# Tuning a helical minibinder against hypoxanthine-guanine phosphoribosyltransferase

We began with a 69-residue, three-helix minibinder, modelled against one face of hypoxanthine-guanine phosphoribosyltransferase, a purine salvage enzyme, from Methylococcaceae. Every structure and outcome here was computed, and none was measured.

The target sequence: MTLLEEIRRVADEATCLYTHAEVHEAIKAMAARITIELQDAHPIILTVLNGGIFFAGELLLHLPFPLEVDSLKAGRYQGATAGTTMTWTLRPSLSLKDRTVLVVDDILDEGITLSEIIRFCEQEGAKDIYSAVLVDKMIGKEKPATANFVGLVTENHYLFGYGLDYKNHLRNWPGVYACQTVY

The starting binder: MEYRRTPREEELYAEAKALAEEARRNGMEEKLYEKLERALENSNNPQGRLMLEAALIVLEEDKEARARQ

The two are predicted to dock like this:
Amino acid sequence: MTLLEEIRRVADEATCLYTHAEVHEAIKAMAARITIELQDAHPIILTVLNGGIFFAGELLLHLPFPLEVDSLKAGRYQGATAGTTMTWTLRPSLSLKDRTVLVVDDILDEGITLSEIIRFCEQEGAKDIYSAVLVDKMIGKEKPATANFVGLVTENHYLFGYGLDYKNHLRNWPGVYACQTVY
Amino acid sequence: MEYRRTPREEELYAEAKALAEEARRNGMEEKLYEKLERALENSNNPQGRLMLEAALIVLEEDKEARARQ
């Protein structure tokens, strides 16, 4: 089975957990909650690439107050070592010193990446650090980080859509889907 | 031409409705009310204030509608 055939099969067999409309409503409600807390903070929004693109692109258009936008790209080292070593392929260009920062990502899974991003923001001198995730996944154990704003909660499925990927594919599926089979 | 609510104002009301519905589903309406009142006391952003005020209106309308059942 080719990779493309596998991807099509995964998408065809998946269960839709949250439709596009349901995700959109959750994002609007989250935007209102963010407005309550941050509308006068002049925050810097840090979008975590690439997964956060879809969620952030929709979320930010619902924030009715001045803000700055920047991004980062960081992941766990995939080479010779396991553990908490992070590889940064893109760091924010804006100074975070004495700023309010809102980190925006697609999912809080084990929380290791989010925890390391928060540490980075602290080291850069941020005054206040918030986080927003589209999905908080229930994995049955304590996480090293929690999110201040959560759009949706899911069981411990393999997910795709709205920025979440299956083998770097299906991020553009309009909804949050659970794989039936992971190949 | 007669004044019409801008698309942005319509989105702010939609945000308010989404927030109120979320609070109702979670049994958090009274807590949301308290947060909105506190946020309005300190708000310096005109569009943010509009959304907050709309959210209070939606919560009051929902409460009145349920009382008429």

The binder's first helix lay across a target helix, with A18, L19 and E22 against target K28, A29, A32 and R33. Earlier in that binder helix, R8, L12 and E15 reached target L61, H62 and P64. From the second helix, binder K35 paired with target E37, and binder L36 touched target I36. The following loop met target Q39, D40 and F65, while M51 and L52 of the third helix rested on target A32, T35 and I36.

We compared each mutant with the best design so far, the incumbent.

## 1. G48M

G48M against the target: unfavorable, by prediction. Glycine 48, in the binder's third helix, had only grazed target T35, Q39 and P64. Methionine offered a long, flexible, hydrophobic chain, but the model could not place the mutant reliably. Perhaps that chain was too long for the space. We kept the starting design.

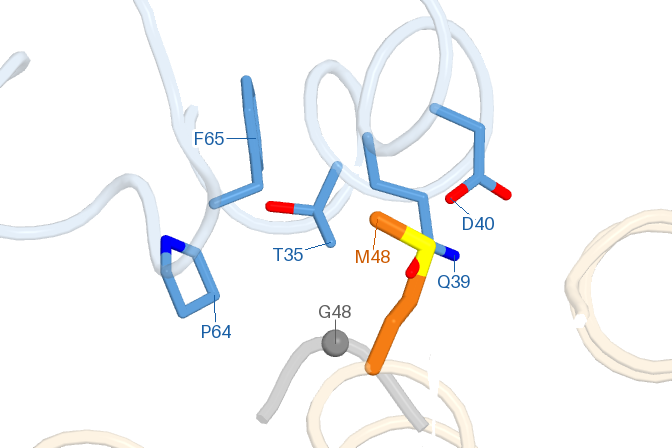
G48M laid onto the earlier pose, with the old residue in gray, the new side chain in orange, and target T35, Q39, D40, P64 and F65 in blue. The close-ups each come from a single predicted structure, whose polar contacts are dashed; the discussion ignores those that don't recur across predictions.

## 2. E22A

E22A and its predicted consequence for complex formation: a large loss. The glutamate, in the binder's first helix, had leaned on target A29 and formed a salt bridge with target R33. Alanine has neither the reach nor the charge for that pairing, and the mutant's placement became uncertain. The salt bridge may have helped anchor this end of the helix, so E22 stayed.

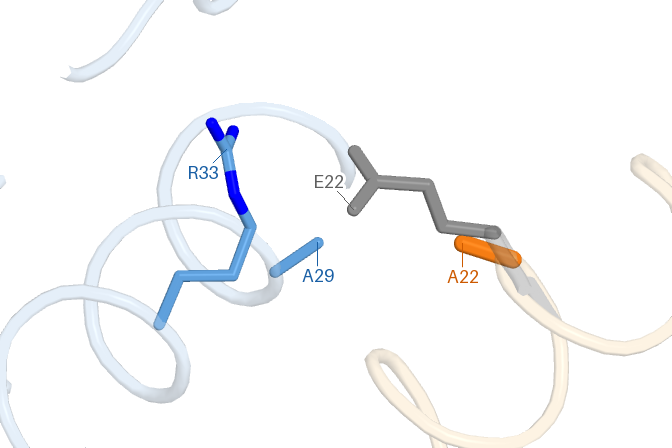
E22A in the binder, beside target A29 and R33.

## 3. R8Y

In this model, R8Y appeared to leave the binder much worse at binding the target. From the first helix, the arginine had hydrogen-bonded to the backbone of target L61 and lain against target P64. With tyrosine, no dependable arrangement emerged. A rigid ring probably could not copy the way arginine extends a donor toward a backbone carbonyl. We retained R8.

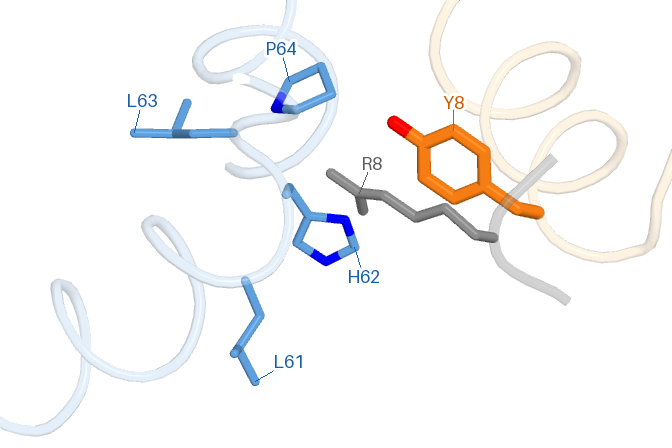
R8Y superimposed on the earlier pose, near target L61, H62, L63 and P64.

## 4. Q47N

For Q47N, the model expected binding to fall. This glutamine in the binder's third helix had just brushed target P64, and the asparagine mutant could not be positioned with confidence. So faint a contact hardly explained the result. Asparagine is shorter and less at home in a helix, which may have mattered. The incumbent stood.

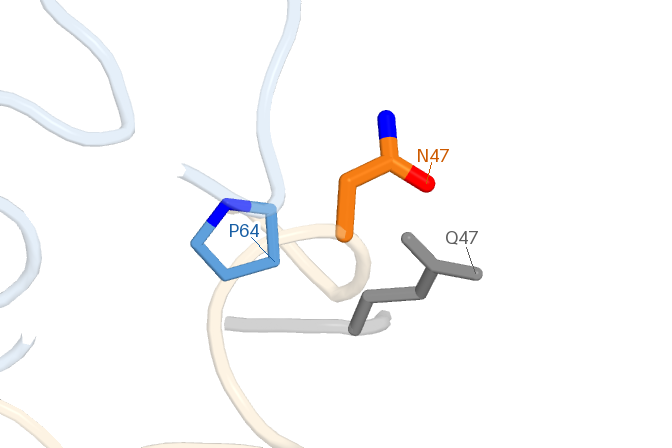
Q47N laid onto the earlier pose, next to target P64.

## 5. R49H

R49H in the binder was expected to lower affinity for the target. The arginine, also in the third helix, had made only glancing contact with target Q39, and histidine left the binding geometry unresolved. Giving up a positive charge near acidic target D40 might have hurt, although we saw no salt bridge there. We stayed with the starting design.

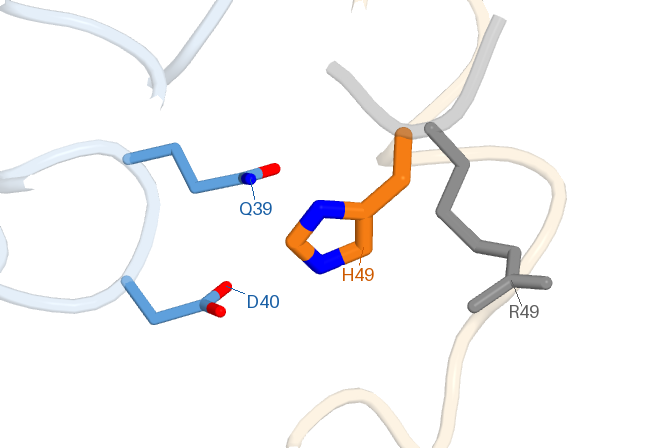
R49H superimposed on the earlier pose, with target Q39 and D40.

## 6. N42R

As far as predicted binding went, N42R was beneficial. Position 42, in the binder's second helix, skimmed target D40 both before and after the mutation, so the contacts did not account for the gain. One plausible reading was that a long, positive side chain suited the neighborhood of an aspartate even without a close pairing. This mutant became the incumbent.

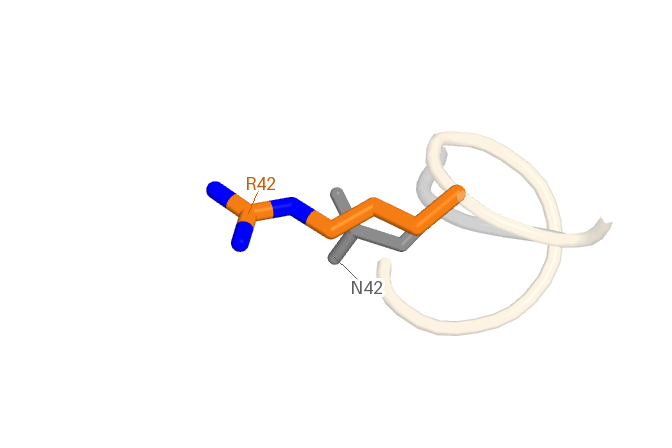
N42R in the binder, with no target residue close enough to be drawn.

## 7. G48V

G48V against the target: strongly favorable, the model said. Where glycine had hardly reached target T35, Q39 and P64, valine now sat snugly against them. Recall that methionine had fared poorly here, albeit before N42R. The inference was that this hollow suited a compact, branched side chain better than a long one.

The surrounding interface shifted too. Binder A39 settled against target I36 and hydrogen-bonded through its backbone to target Q39, while binder R42 gained a hydrogen bond to the backbone of target I36. In exchange, binder N44 lost its backbone hydrogen bond to target D40, binder N45 left target F65, and binder L52 left target I36. We carried V48 forward with R42.

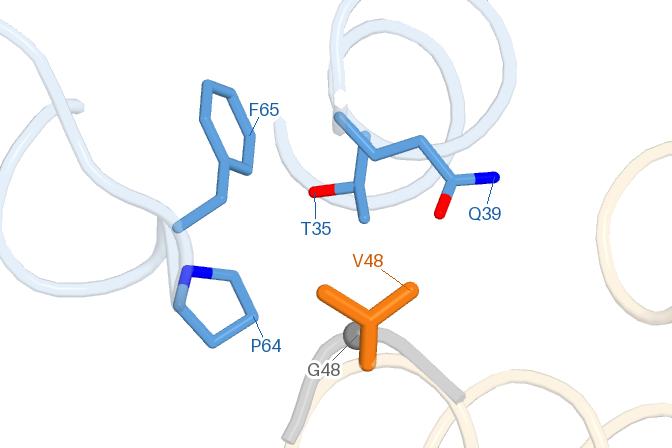
G48V in the binder, among target T35, Q39, P64 and F65.

## 8. A18V

A18V and its computed effect on the complex: a large loss. In the binder's first helix, alanine had fitted against target K28 and A29, whereas valine kept only A29. Binder L12 also came away from target P64, and binder E22 from target A29, although binder M51 now reached target P64. The helices seemed to approach so closely here that a branched side chain disturbed their alignment. We kept alanine.

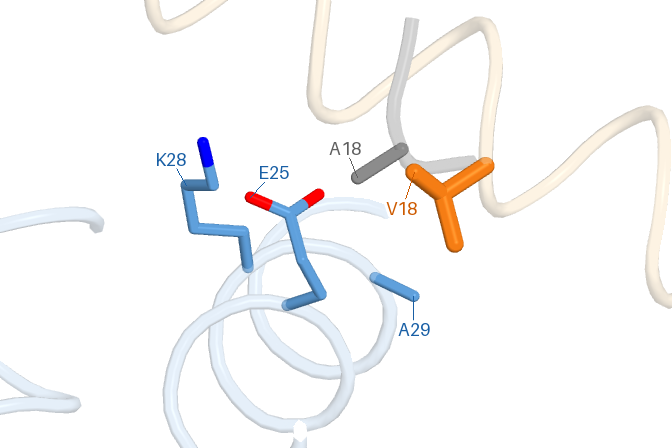
A18V in the binder, facing target E25, K28 and A29.

## 9. R42N

In the model, R42N left the binder far poorer at binding the target. This mutation restored the original residue, now alongside V48. In the incumbent, binder R42 had a salt bridge to target D40 as well as its hydrogen bond to the backbone of target I36. With the short, neutral asparagine, the model found no trustworthy placement. Arginine's length and charge had apparently become more important in the shifted interface, and we retained it.

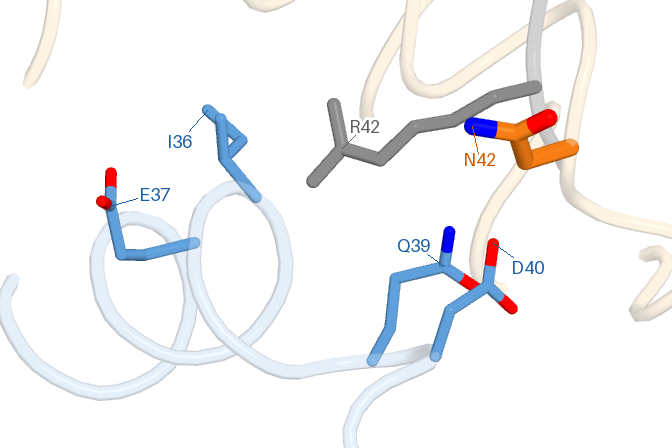
R42N in the binder, near target I36, E37, Q39 and D40.

## 10. E22M and K35I

For E22M together with K35I, the model expected binding to fall sharply. Binder E22 had still rested on target A29 and paired with target R33, while K35, in the binder's second helix, had by then only fleeting contact with target I36 and E37. Both charges gave way to hydrophobic groups, and the complex became ill-defined. The earlier E22A result made the missing glutamate a suspect, but we could not separate the two mutations. Neither was kept.

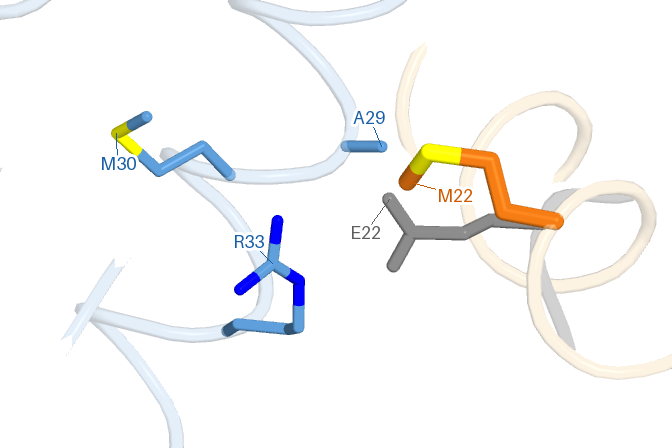
E22M laid onto the earlier pose, with target A29, M30 and R33.

## 11. Y13W

Y13W was expected to raise the binder's affinity for the target. Neither aromatic residue at this first-helix position touched the target consistently, so the contacts offered no explanation. The larger ring might have steadied the binder's own fold, but that remained a guess. W13 joined R42 and V48 in the incumbent.

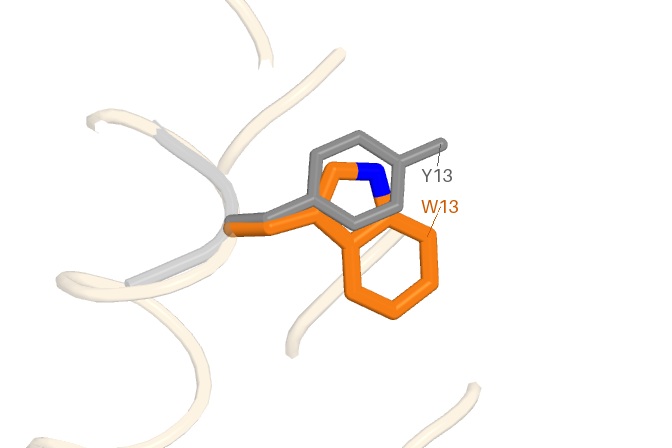
Y13W in the binder, with no target residue near enough to appear.

## 12. S43A

As far as modelled binding went, S43A was about neutral. The serine, in the binder's loop between the second and third helices, had hydrogen-bonded to target Q39, which alanine merely grazed. Binder R42 also lost a hydrogen bond that it made in the incumbent to the backbone of target E37. These bonds seemed to add little, perhaps because water could substitute for them. The incumbent remained.

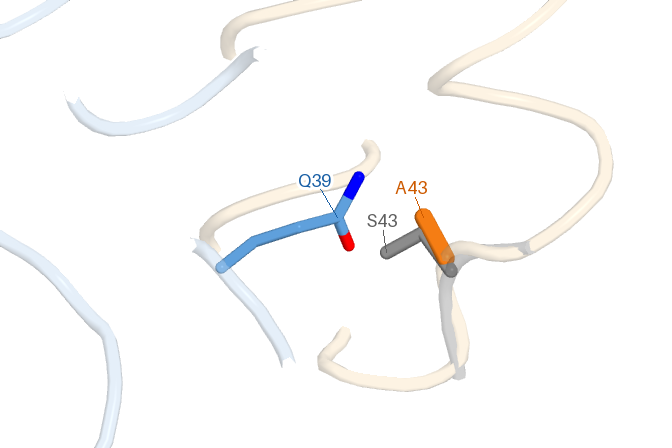
S43A in the binder, beside target Q39.

## 13. L19A

L19A against the target: strongly unfavorable in the prediction. The leucine had projected from the binder's first helix onto target A32 and R33, while alanine scarcely reached target A29 and A32. New contacts elsewhere, binder E15 against target K28 and a salt bridge from binder K35 to target E37, did not compensate. Removing that hydrophobic bulk probably left a gap in the interface. We kept leucine.

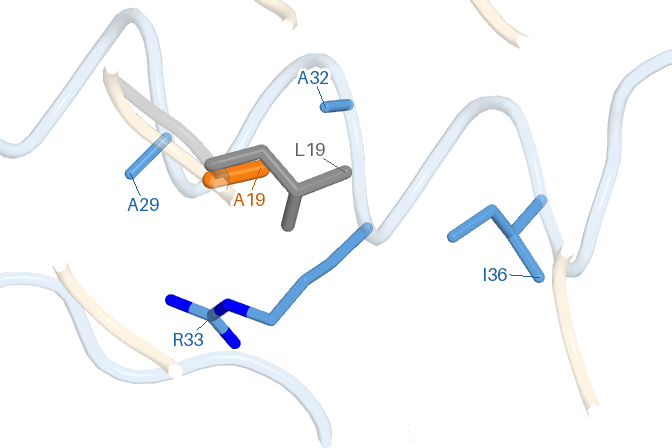
L19A in the binder, opposite target A29, A32, R33 and I36.

## 14. A54G

A54G and what it meant for the modelled complex: a loss. Position 54, in the binder's third helix, had no lasting contact with the target as either residue. Binder E15 actually gained contact with target K28, and binder M51 with target P64, so the interface did not explain the decline. Glycine's flexibility tends to weaken helices, which suggested a cost within the binder itself. Alanine stayed.

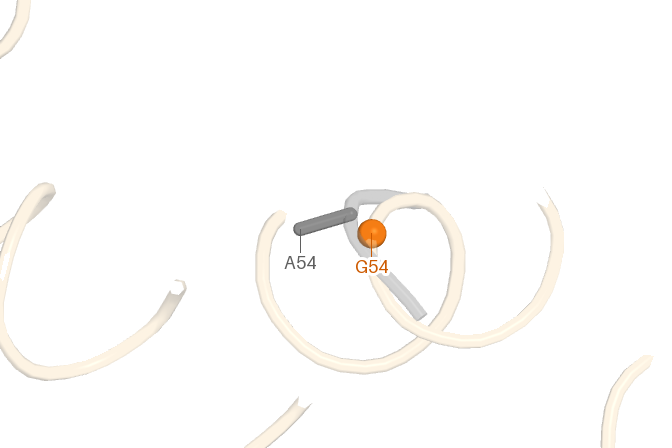
A54G in the binder, with no target residue within drawing range.

## 15. L19I

In this model, L19I appeared to leave the binder no better or worse at binding the target. Isoleucine covered target A32 and R33 just as leucine had. Taken with L19A, this suggested that binder position 19 needed enough hydrophobic volume but tolerated different branching. The incumbent kept its leucine.

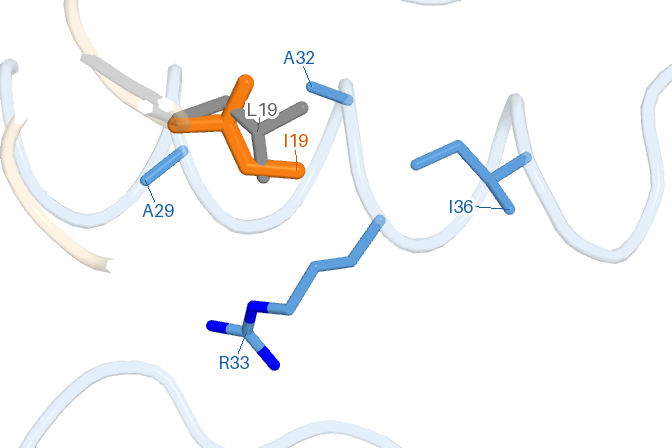
L19I in the binder, with target A29, A32, R33 and I36.

## 16. N44K and M51L

For N44K with M51L, the model expected binding to hold. Binder loop position 44 stayed largely clear of the target as either residue, and leucine 51, in the third helix, took over methionine's contacts with target A32 and T35. Elsewhere, binder K35 gained a salt bridge to target E37, while binder R42 lost its hydrogen bond to that residue's backbone. The pair looked tolerated, though opposing effects could have cancelled. We adopted neither.

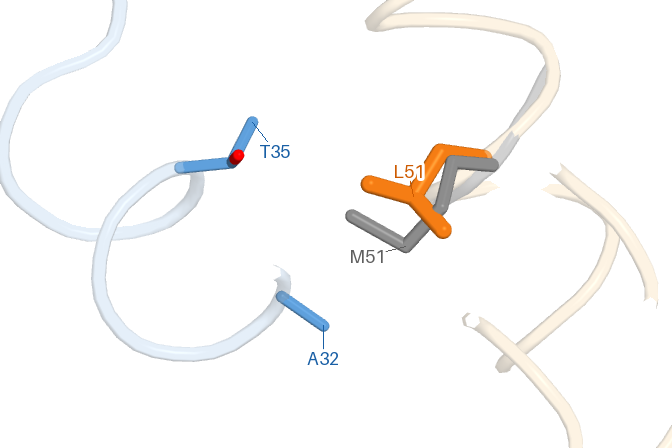
M51L in the binder, against target A32 and T35.

## 17. E15I and N45Y

E15I and N45Y together were expected to raise affinity for the target. In the incumbent's first helix, E15 had lain against target A31, A32 and H62, with a hydrogen bond to the backbone of A32. Isoleucine gave up that bond and nestled against target K28, A32 and H62. In the binder's loop, N45 had hydrogen-bonded to the backbone of target P64, whereas tyrosine lay against target F65 and P66.

Binder Q47 and M51 also closed onto target P64, and binder V48 onto target F65, while binder R42 lost its hydrogen bond to the backbone of target E37. Broader hydrophobic contact plausibly outweighed the lost hydrogen bonds, though neither mutation could claim the credit alone. We kept both.

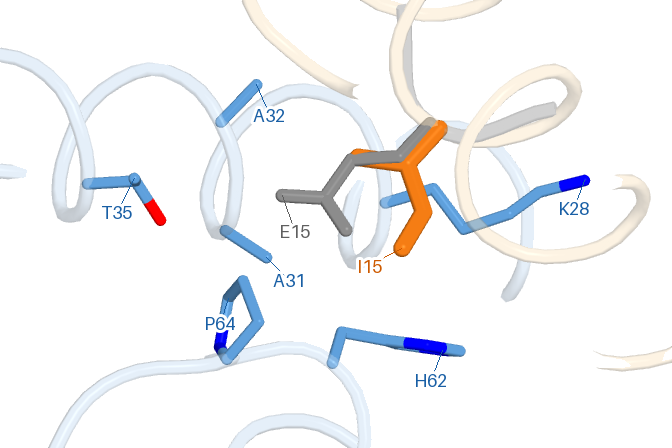
E15I in the binder, surrounded by target K28, A31, A32, T35, H62 and P64.

## What this target wanted

That last mutant was the best overall, carrying Y13W, E15I, N42R, N45Y and G48V. Its interface was modelled confidently, and its predicted binding was far better than the starting design's.

The final binder: MEYRRTPREEELWAIAKALAEEARRNGMEEKLYEKLERALERSNYPQVRLMLEAALIVLEEDKEARARQ

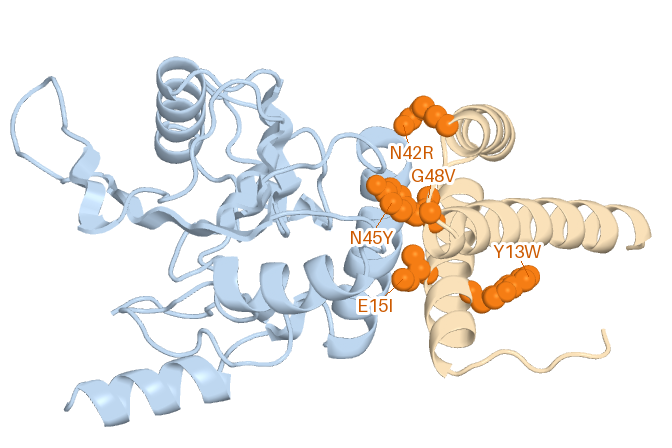
The whole final complex, with the target in pale blue, the binder in pale orange and the mutated side chains as orange spheres.

The predictions favored a closely fitted hydrophobic center. That meant compact valine at binder position 48 against target T35, Q39, P64 and F65, leucine or isoleucine at binder 19 over target A32, and small alanine at binder 18 against target K28 and A29. Binder L12 and M51 helped cover target P64, and binder L36 and A39 covered target I36. As a pair, binder I15 and Y45 extended the nonpolar contact to good effect.

Around that center, the predictions favored complementary charges: binder E22 for target R33, and binder R42 for target D40. They also preferred binder W13 and the original R8, Q47, R49 and A54 to the alternatives tried, for less certain reasons. The things to avoid in the binder were added bulk at 18, lost bulk at 19, a long chain at 48, glycine at 54, and removal of the charge at 22 or 42.